# Fitting a nanobody to a site of charged and greasy side chains

How does a binder cover a surface where arginines and lysines sit beside hydrophobic side chains? Burying the greasy parts is generally favorable, but any charge pulled out of water needs a partner. That is the problem posed by this site on a BlaI/MecI/CopY family transcriptional regulator from a Lachnospiraceae bacterium. All structures and binding outcomes here are computed, not measured.

Target sequence: MKGWCGMHLTEAEMSLMELIWKYGDMPAKELVRLADEKLDWRRTTMYTILKKLIEKDMVKNENANISCLMSRAEYESSQKKKAIRKYFGGSLPEFVNTFIREEKLSDEDIAELERVIAAYKDSNKS

Starting nanobody: QVQLQESGGGSVQAGGSLRLSCVASGSTSGILAMDWYRQAPGKQRELVAGIDDDGDTEYGDFVKGRFTISRDNAKNTVYLQMDSLKPEDTAVYYCAALKNDNEVGFILYWGHGTQVTVSS

A model of the two together, with the target as the first chain:
């Protein structure tokens, strides 16, 4: 199984994945019909892209039935974690520190960040 | 494993016709579609025509009604009828079969190709 970190979907891969997220598990033949209807794709294009999604562990094929391995929410979360890990060693504080040093945050931006941190601390029952 | 054997290629003058055949053998259960592709020297392989196991067909844009794909009732042979041939149709024509294997997933098998040469 390929790792979830570092996953990058091309525009075509994302288009197909969005159909699968929207319509749920389905036979590959139904996905061919949807991709033709919604994306104007040839069958050959659909299977080429589907194979790439399977190789990236986004979906699985069981007896020509396609199902999600990663929800949209999980995918989006993994993209946030990938960015933090790739550029900041997995450290959110280091990410913030680097951003502050390289960008000129406004007083409004700083106040908003403080508000967000304070809300988080309250939710943790400290 | 699926083995694909093309036949029917050859030389023809512009405006002529050829009929290509492709026979699939071996483990042919689970074939979802059979297609024809072509590749001219220095160009990428491109879809010519495809037919799925329900008989639904698709064609490359350049075909413009000149070619017709069909399948034998035995479902192990596909044909490409090529009419009104042009020198631009000169290429090696490949048969391909898309198969779903329960253990390895979707696999595309390729034939060895057959040369089509259209002289002006």
């Amino acid at each position: 199984m390929k790792g979830w970190c570092g996953m990058h979907l091309t525009e075509a891969e994302m288009s197909l994945m969005e159909l699968i997220w929207k319509y749920g598990d389905m036979p590959a033949k139904e996905l061919v019909r949807l991709a033709d209807e919604k994306l104007d794709w040839r069958r050959t294009t659909m299977y080429t892209i589907l194979k790439k999604l399977i190789e990236k562990d986004m979906v699985k094929n069981e007896n020509a039935n396609i199902s999600c391995l990663m929800s949209r929410a999980e995918y989006e979360s993994s993209q946030k974690k990938k960015a933090i890990r790739k550029y900041f060693g997995g450290s959110l504080p280091e990410f913030v520190n680097t951003f502050i040093r390289e960008e000129k945050l406004s007083d409004e931006d700083i106040a908003e960040l403080e508000r967000v941190i304070a809300a988080y601390k309250d939710s943790n029952k400290s | 494993q699926v083995q694909l054997q093309e036949s029917g290629g050859g030389s023809v003058q512009a405006g002529g016709s050829l009929r290509l055949s492709c026979v699939a053998s071996g483990s042919t259960s689970g074939i979802l579609a059979m297609d024809w592709y072509r590749q001219a020297p220095g160009k990428q392989r491109e879809l010519v025509a495809g037919i799925d196991d329900d008989g639904d067909t698709e064609y490359g844009d350049f075909v413009k009604g000149r070619f017709t794909i069909s399948r034998d009732n035995a479902k192990n042979t596909v044909y490409l009828q090529m009419d009104s041939l042009k020198p631009e149709d000169t290429a090696v024509y490949y048969c391909a079969a898309l198969k779903n294997d329960n253990e390895v997933g979707f696999i595309l098998y390729w034939g060895h190709g057959t040369q089509v040469t259209v002289s002006s």

Numbering runs sequentially along each chain, not by an antibody scheme. Each step makes substitutions in the parent, the best nanobody so far, within its binding loops CDR1, CDR2 and CDR3.

## 1. What does D35I/F106M do?

Binder Asp35 forms a salt bridge with target Arg43. Binder Phe106 nestles among the target's Ala28, Tyr47, Leu50, Ile54, Asn61 and Ile66.

Result: Computed binding goes down sharply, and no reliable pose emerges. Isoleucine cannot pair with a charge and methionine lacks the aromatic ring, so either loss could be responsible.

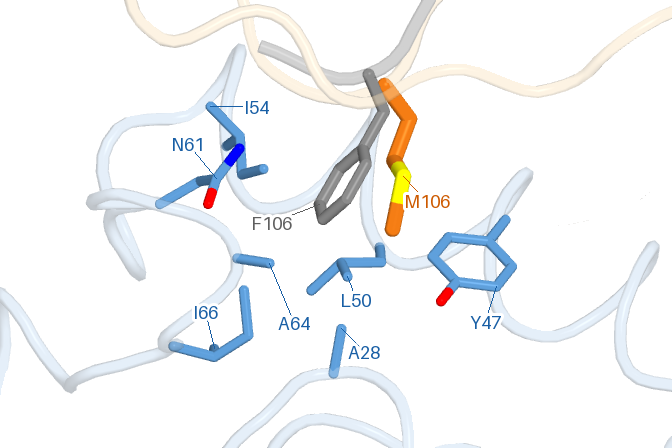
F106M laid onto the parent's pose near target Tyr47, Leu50, Ile54 and Ile66, with the old side chain gray, the new one orange and target residues blue. In every panel, a dashed line is a polar contact in that particular model; the text follows the consensus of the predictions, so the two can differ.

## 2. What comes of G50D?

Gly50, in the binder's CDR2, only grazes target Arg43.

Result: The predicted effect is strongly negative, and the nanobody cannot be placed with confidence. An acid near arginine looks attractive, but there may be no room for a side chain here.

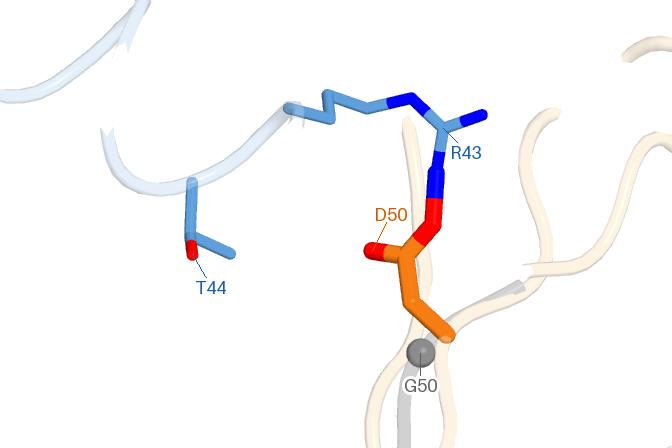
G50D beside target Arg43 and Thr44.

## 3. How does L32R fare?

Leu32, in the binder's CDR1, rests against target Tyr47.

Result: Predicted binding is reduced. The arginine leaves Tyr47 and merely brushes target Ala64. Binder Asp54 and Asn100 gain contacts, but binder Glu58 loses its salt bridge to target Arg43, and binder Phe106 loses target Ala28. The losses probably outweigh the gains.

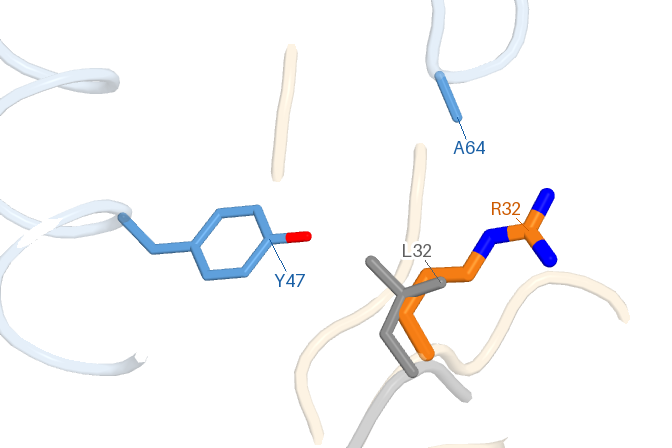
L32R with target Tyr47 and Ala64.

## 4. What happens with A33W/G50Q/I51W?

Binder Ala33 lies against target Arg43, which binder Gly50 and Ile51 scarcely reach. All three replacements are larger.

Result: Computed binding goes down. The new Trp33 covers target Arg43, Thr44 and Tyr47, the new Gln50 meets Arg43, and other binder residues close in on Thr44. However, binder Glu58 loses its hold on target Arg42 and Arg43, suggesting that the bulk displaces useful polar contacts.

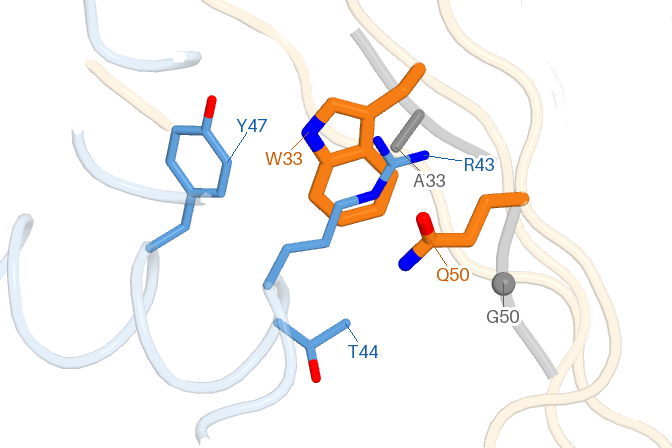
A33W and G50Q with target Arg43, Thr44 and Tyr47.

## 5. What does G30S/N100D/N102D change?

Binder Gly30 has no lasting target contact. In CDR3, Asn100 hydrogen-bonds to target Asn61 and lies against Ala64, while binder Asn102 skims target Asn63.

Result: Predicted binding is greatly reduced, with the pose left uncertain. New negative charges near target Glu62 may be unwelcome, though no substitution is tested alone.

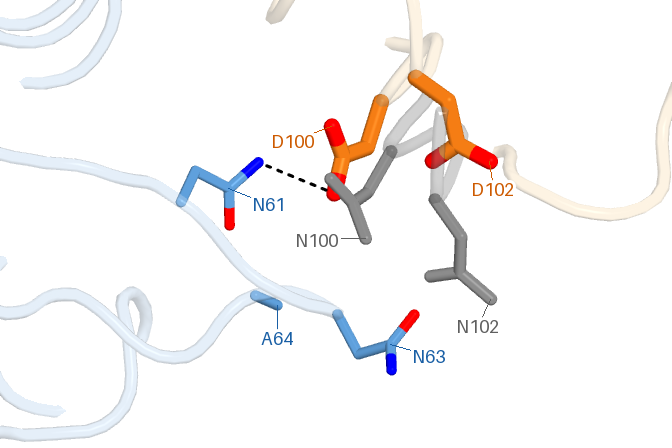
N100D and N102D near target Asn61, Asn63 and Ala64.

## 6. Where does D53S/E58D/N100E lead?

Binder Asp53 pairs with target Lys29. Binder Glu58 leans on target Arg42 and engages both the backbone and the charge of Arg43. Binder Asn100 contacts target Asn61 and Ala64.

Result: The predicted effect is negative, and there is no dependable pose to inspect. Removing a partner of Lys29 and again placing an acid at binder position 100 are both plausible costs.

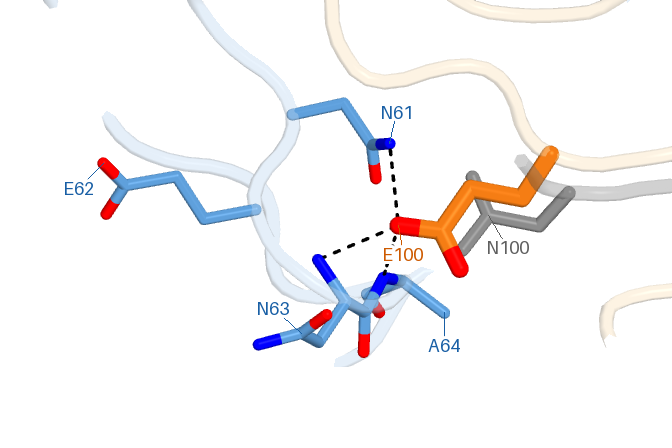
N100E beside target Asn61, Glu62, Asn63 and Ala64.

## 7. What about E58D/G105N?

Binder Glu58, against target Arg42 and Arg43, is shortened again. This time binder Gly105, which hardly reaches target Asn61, gains a side chain.

Result: Computed binding goes up, and this design becomes the parent. Asp58 forms its salt bridge with target Arg42 instead of Arg43. The new Asn105 lies against target Ile54 and hydrogen-bonds to Asn61. Either change could explain the gain, and E58D now looks a less likely culprit in step 6.

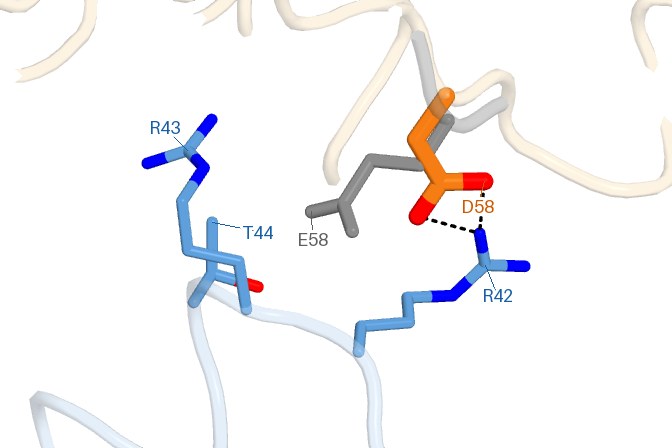
E58D with target Arg42, Arg43 and Thr44.

## 8. How does I51D/D52L/Y59E play out?

In the binder's CDR2, Ile51 and Asp52 lightly touch target Arg43, and the Tyr59 backbone hydrogen-bonds to target Arg42.

Result: Computed binding drops steeply, leaving no trustworthy pose. The isoleucine at this position usually faces a nanobody's core, so a charge there might disturb the loop's footing.

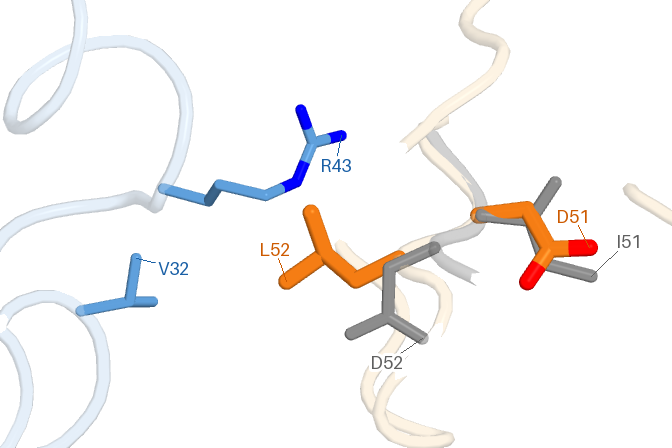
D52L and I51D laid onto the parent's pose, with target Val32 and Arg43.

## 9. What follows from G50A/I51R/D54S?

Binder Gly50 and Ile51 sit at the fringe of target Arg43, while binder Asp54 forms a salt bridge with target Lys29.

Result: Predicted binding is much reduced, and the binding geometry is unresolved. Serine cannot keep the salt bridge, and crowding or a misplaced charge from the other substitutions may add to the cost.

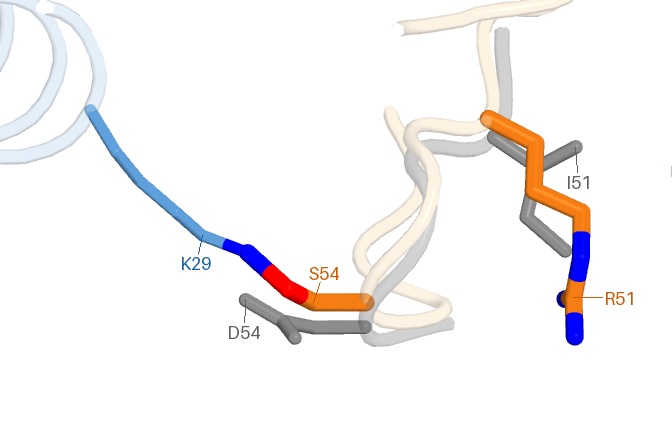
D54S and I51R with target Lys29.

## 10. What does V104K do?

Val104, in the binder's CDR3, makes no consistent contact with the target.

Result: Predicted binding is improved, and V104K joins the parent. The lysine only brushes target Ile54 and Asn61. Binder Asn105 and Phe106 now press against target Lys51, although Asn105 gives up a hydrogen bond to target Asn61. The benefit may come indirectly, through a shift in the loop.

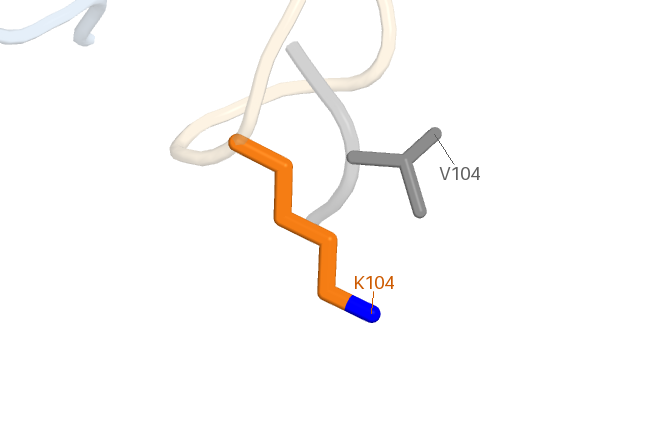
V104K, with the old binder laid onto the new pose and no target residue close enough to draw.

## 11. How does A33T/Y59L/I107T fare?

Binder Ala33 sits against target Arg43, and the backbone of binder Tyr59 bonds to target Arg42. Binder Ile107 has only glancing contact with target Lys51.

Result: The predicted effect is strongly negative, with no convincing placement of the binder. Branched threonine may fit poorly against Arg43, but the three substitutions cannot be separated.

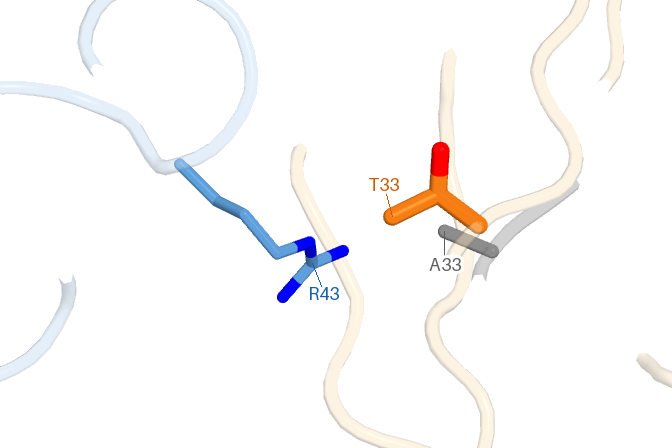
A33T beside target Arg43.

## 12. What happens with D35W/N100F?

Aromatic rings replace binder Asp35, the charge partner of target Arg43, and binder Asn100, which contacts target Asn61 and Ala64.

Result: Computed binding goes far down, and the pose is again unreliable. Neither ring can reproduce the polar interaction it replaces, and either may be too large.

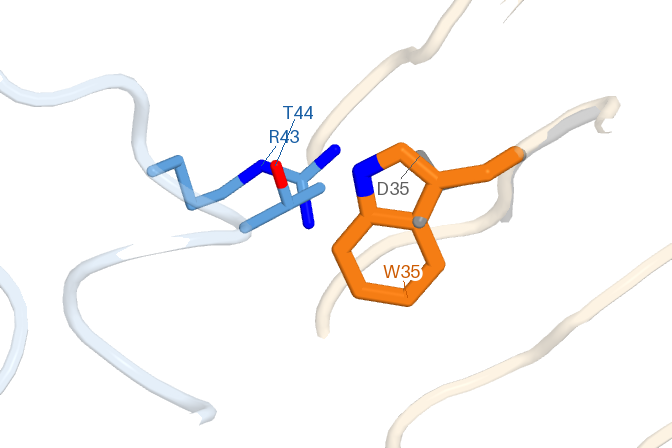
D35W laid onto the parent's pose, near target Arg43 and Thr44.

## 13. What comes of M34V/N100S/L108D?

Binder Met34 has no stable target contact. Binder Asn100 still meets target Asn61 and Ala64, and binder Leu108 just reaches target Lys51.

Result: The predicted effect is positive, so all three substitutions carry forward. Val34 still has no stable contact, Ser100 hydrogen-bonds to target Asn61 and the Ala64 backbone, and Asp108 forms a salt bridge with target Lys51.

Nearby, binder Asn102 bonds backbone to backbone with target Asn63, and binder Phe106 gains contact with target Ala28. Together these gains seem to outweigh a new close approach of like charges, binder Glu103 and target Glu62.

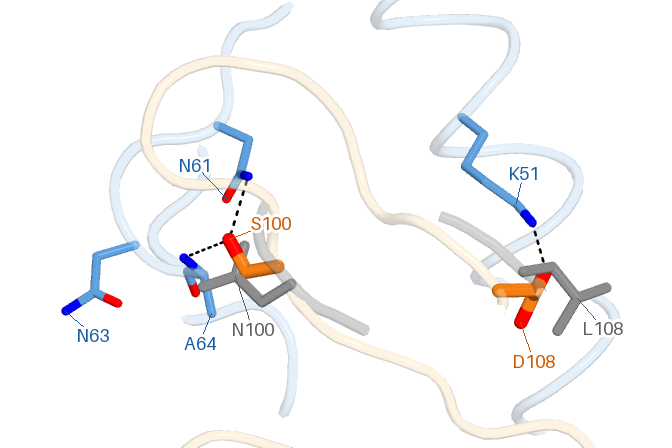
N100S and L108D with target Lys51, Asn61, Asn63 and Ala64.

## 14. What does N105V change?

Binder Asn105 now lies against target Lys51 and Ile54 and hydrogen-bonds to the Lys51 backbone. Its own backbone bonds to target Asn61.

Result: Predicted binding is sharply reduced. Valine retains only a faint contact with target Asn61, and the binder's contacts with target Asn63 and Ala28 gained in step 13 disappear, as does the like-charge approach. The asparagine probably helps seat the whole loop.

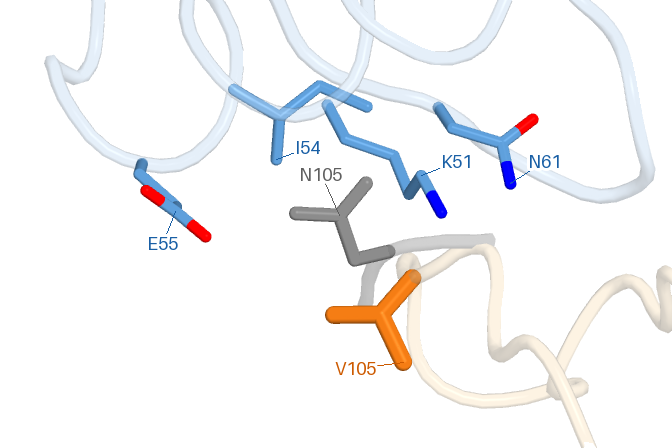
N105V with target Lys51, Ile54, Glu55 and Asn61.

## 15. Where does L32M/A33D/K104Q lead?

In this parent, Leu32 only grazes target Tyr47. Binder Ala33 rests on target Arg43, and binder Lys104 skims target Ile54 and Asn61.

Result: Computed binding goes down a long way. Yet Asp33 gains a salt bridge to target Arg43, Met32 meets target Ala64, and Gln104 keeps the same light contacts. Binder Phe106 loses target Ala28, but the contacts do not explain so large a drop.

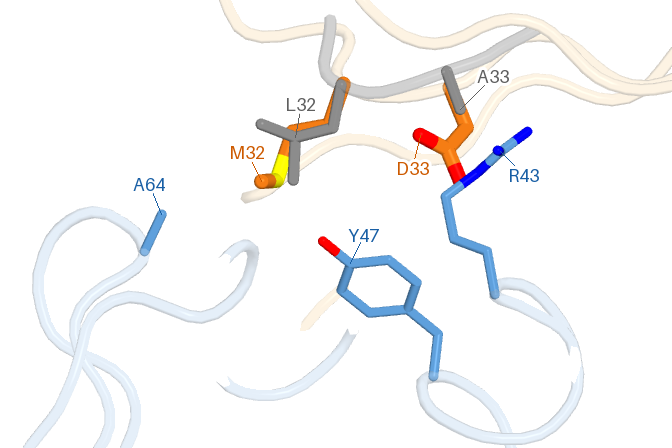
A33D and L32M with target Arg43, Tyr47 and Ala64.

## 16. How does N105S play out?

A smaller polar residue replaces binder Asn105, which engages target Lys51, Ile54 and Asn61.

Result: Predicted binding is reduced, though less than with valine. Serine keeps the contact with target Ile54 and the backbone bond to Asn61, but appears too short to reach Lys51.

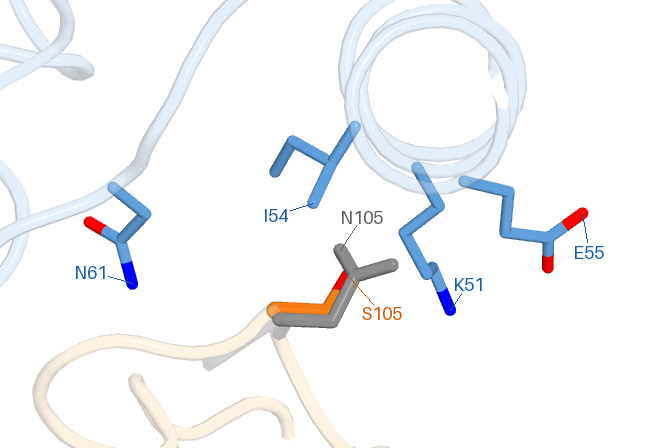
N105S with target Lys51, Ile54, Glu55 and Asn61.

## What this target wants from a binder

The best design is that of step 13, carrying M34V/E58D/N100S/V104K/G105N/L108D. Its predicted binding is greatly improved over the start, and its interface is modelled with confidence.

Final sequence: QVQLQESGGGSVQAGGSLRLSCVASGSTSGILAVDWYRQAPGKQRELVAGIDDDGDTDYGDFVKGRFTISRDNAKNTVYLQMDSLKPEDTAVYYCAALKSDNEKNFIDYWGHGTQVTVSS

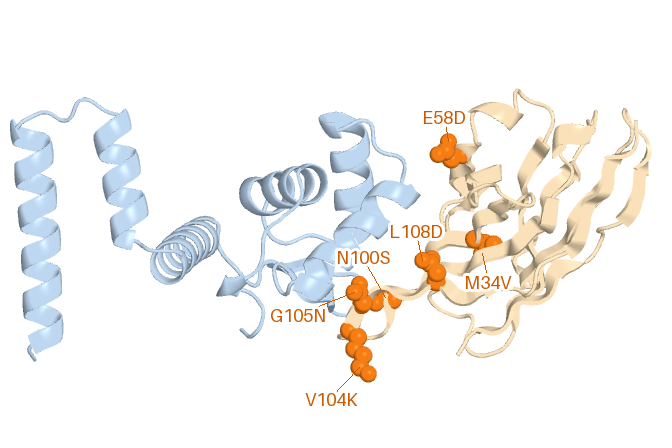
The whole final complex, with the target pale blue, the binder pale orange and side chains that differ from the start as orange spheres.

The predictions favor aspartates placed opposite the target's positive charges. Binder Asp35 pairs with target Arg43, Asp53 and Asp54 with target Lys29, Asp58 and Asp61 with target Arg42, and Asp108 with target Lys51. Hydrophobic side chains complete the fit: binder Phe106 fills the patch around target Tyr47, Leu50, Ile54 and Ile66, while binder Leu98 and Leu47 rest on target Tyr47 and Thr44, respectively.

In the binder's CDR3, the predictions favor neutral hydrogen-bonding residues at positions 100 and 105. Single substitutions support asparagine over valine or serine at 105, and lysine over valine at 104. Ser100 is supported only as part of a group.

The predictions argue against enlarging binder Gly50 or putting arginine at position 32. Designs that replace binder Ala33, Asp35, Ile51 or Phe106, or put an acid or ring at position 100, also lose, though always alongside other substitutions. Nor is more negative charge a general recipe: both designs that add an aspartate at binder position 33 or 50, right beside target Arg43, have much lower predicted binding.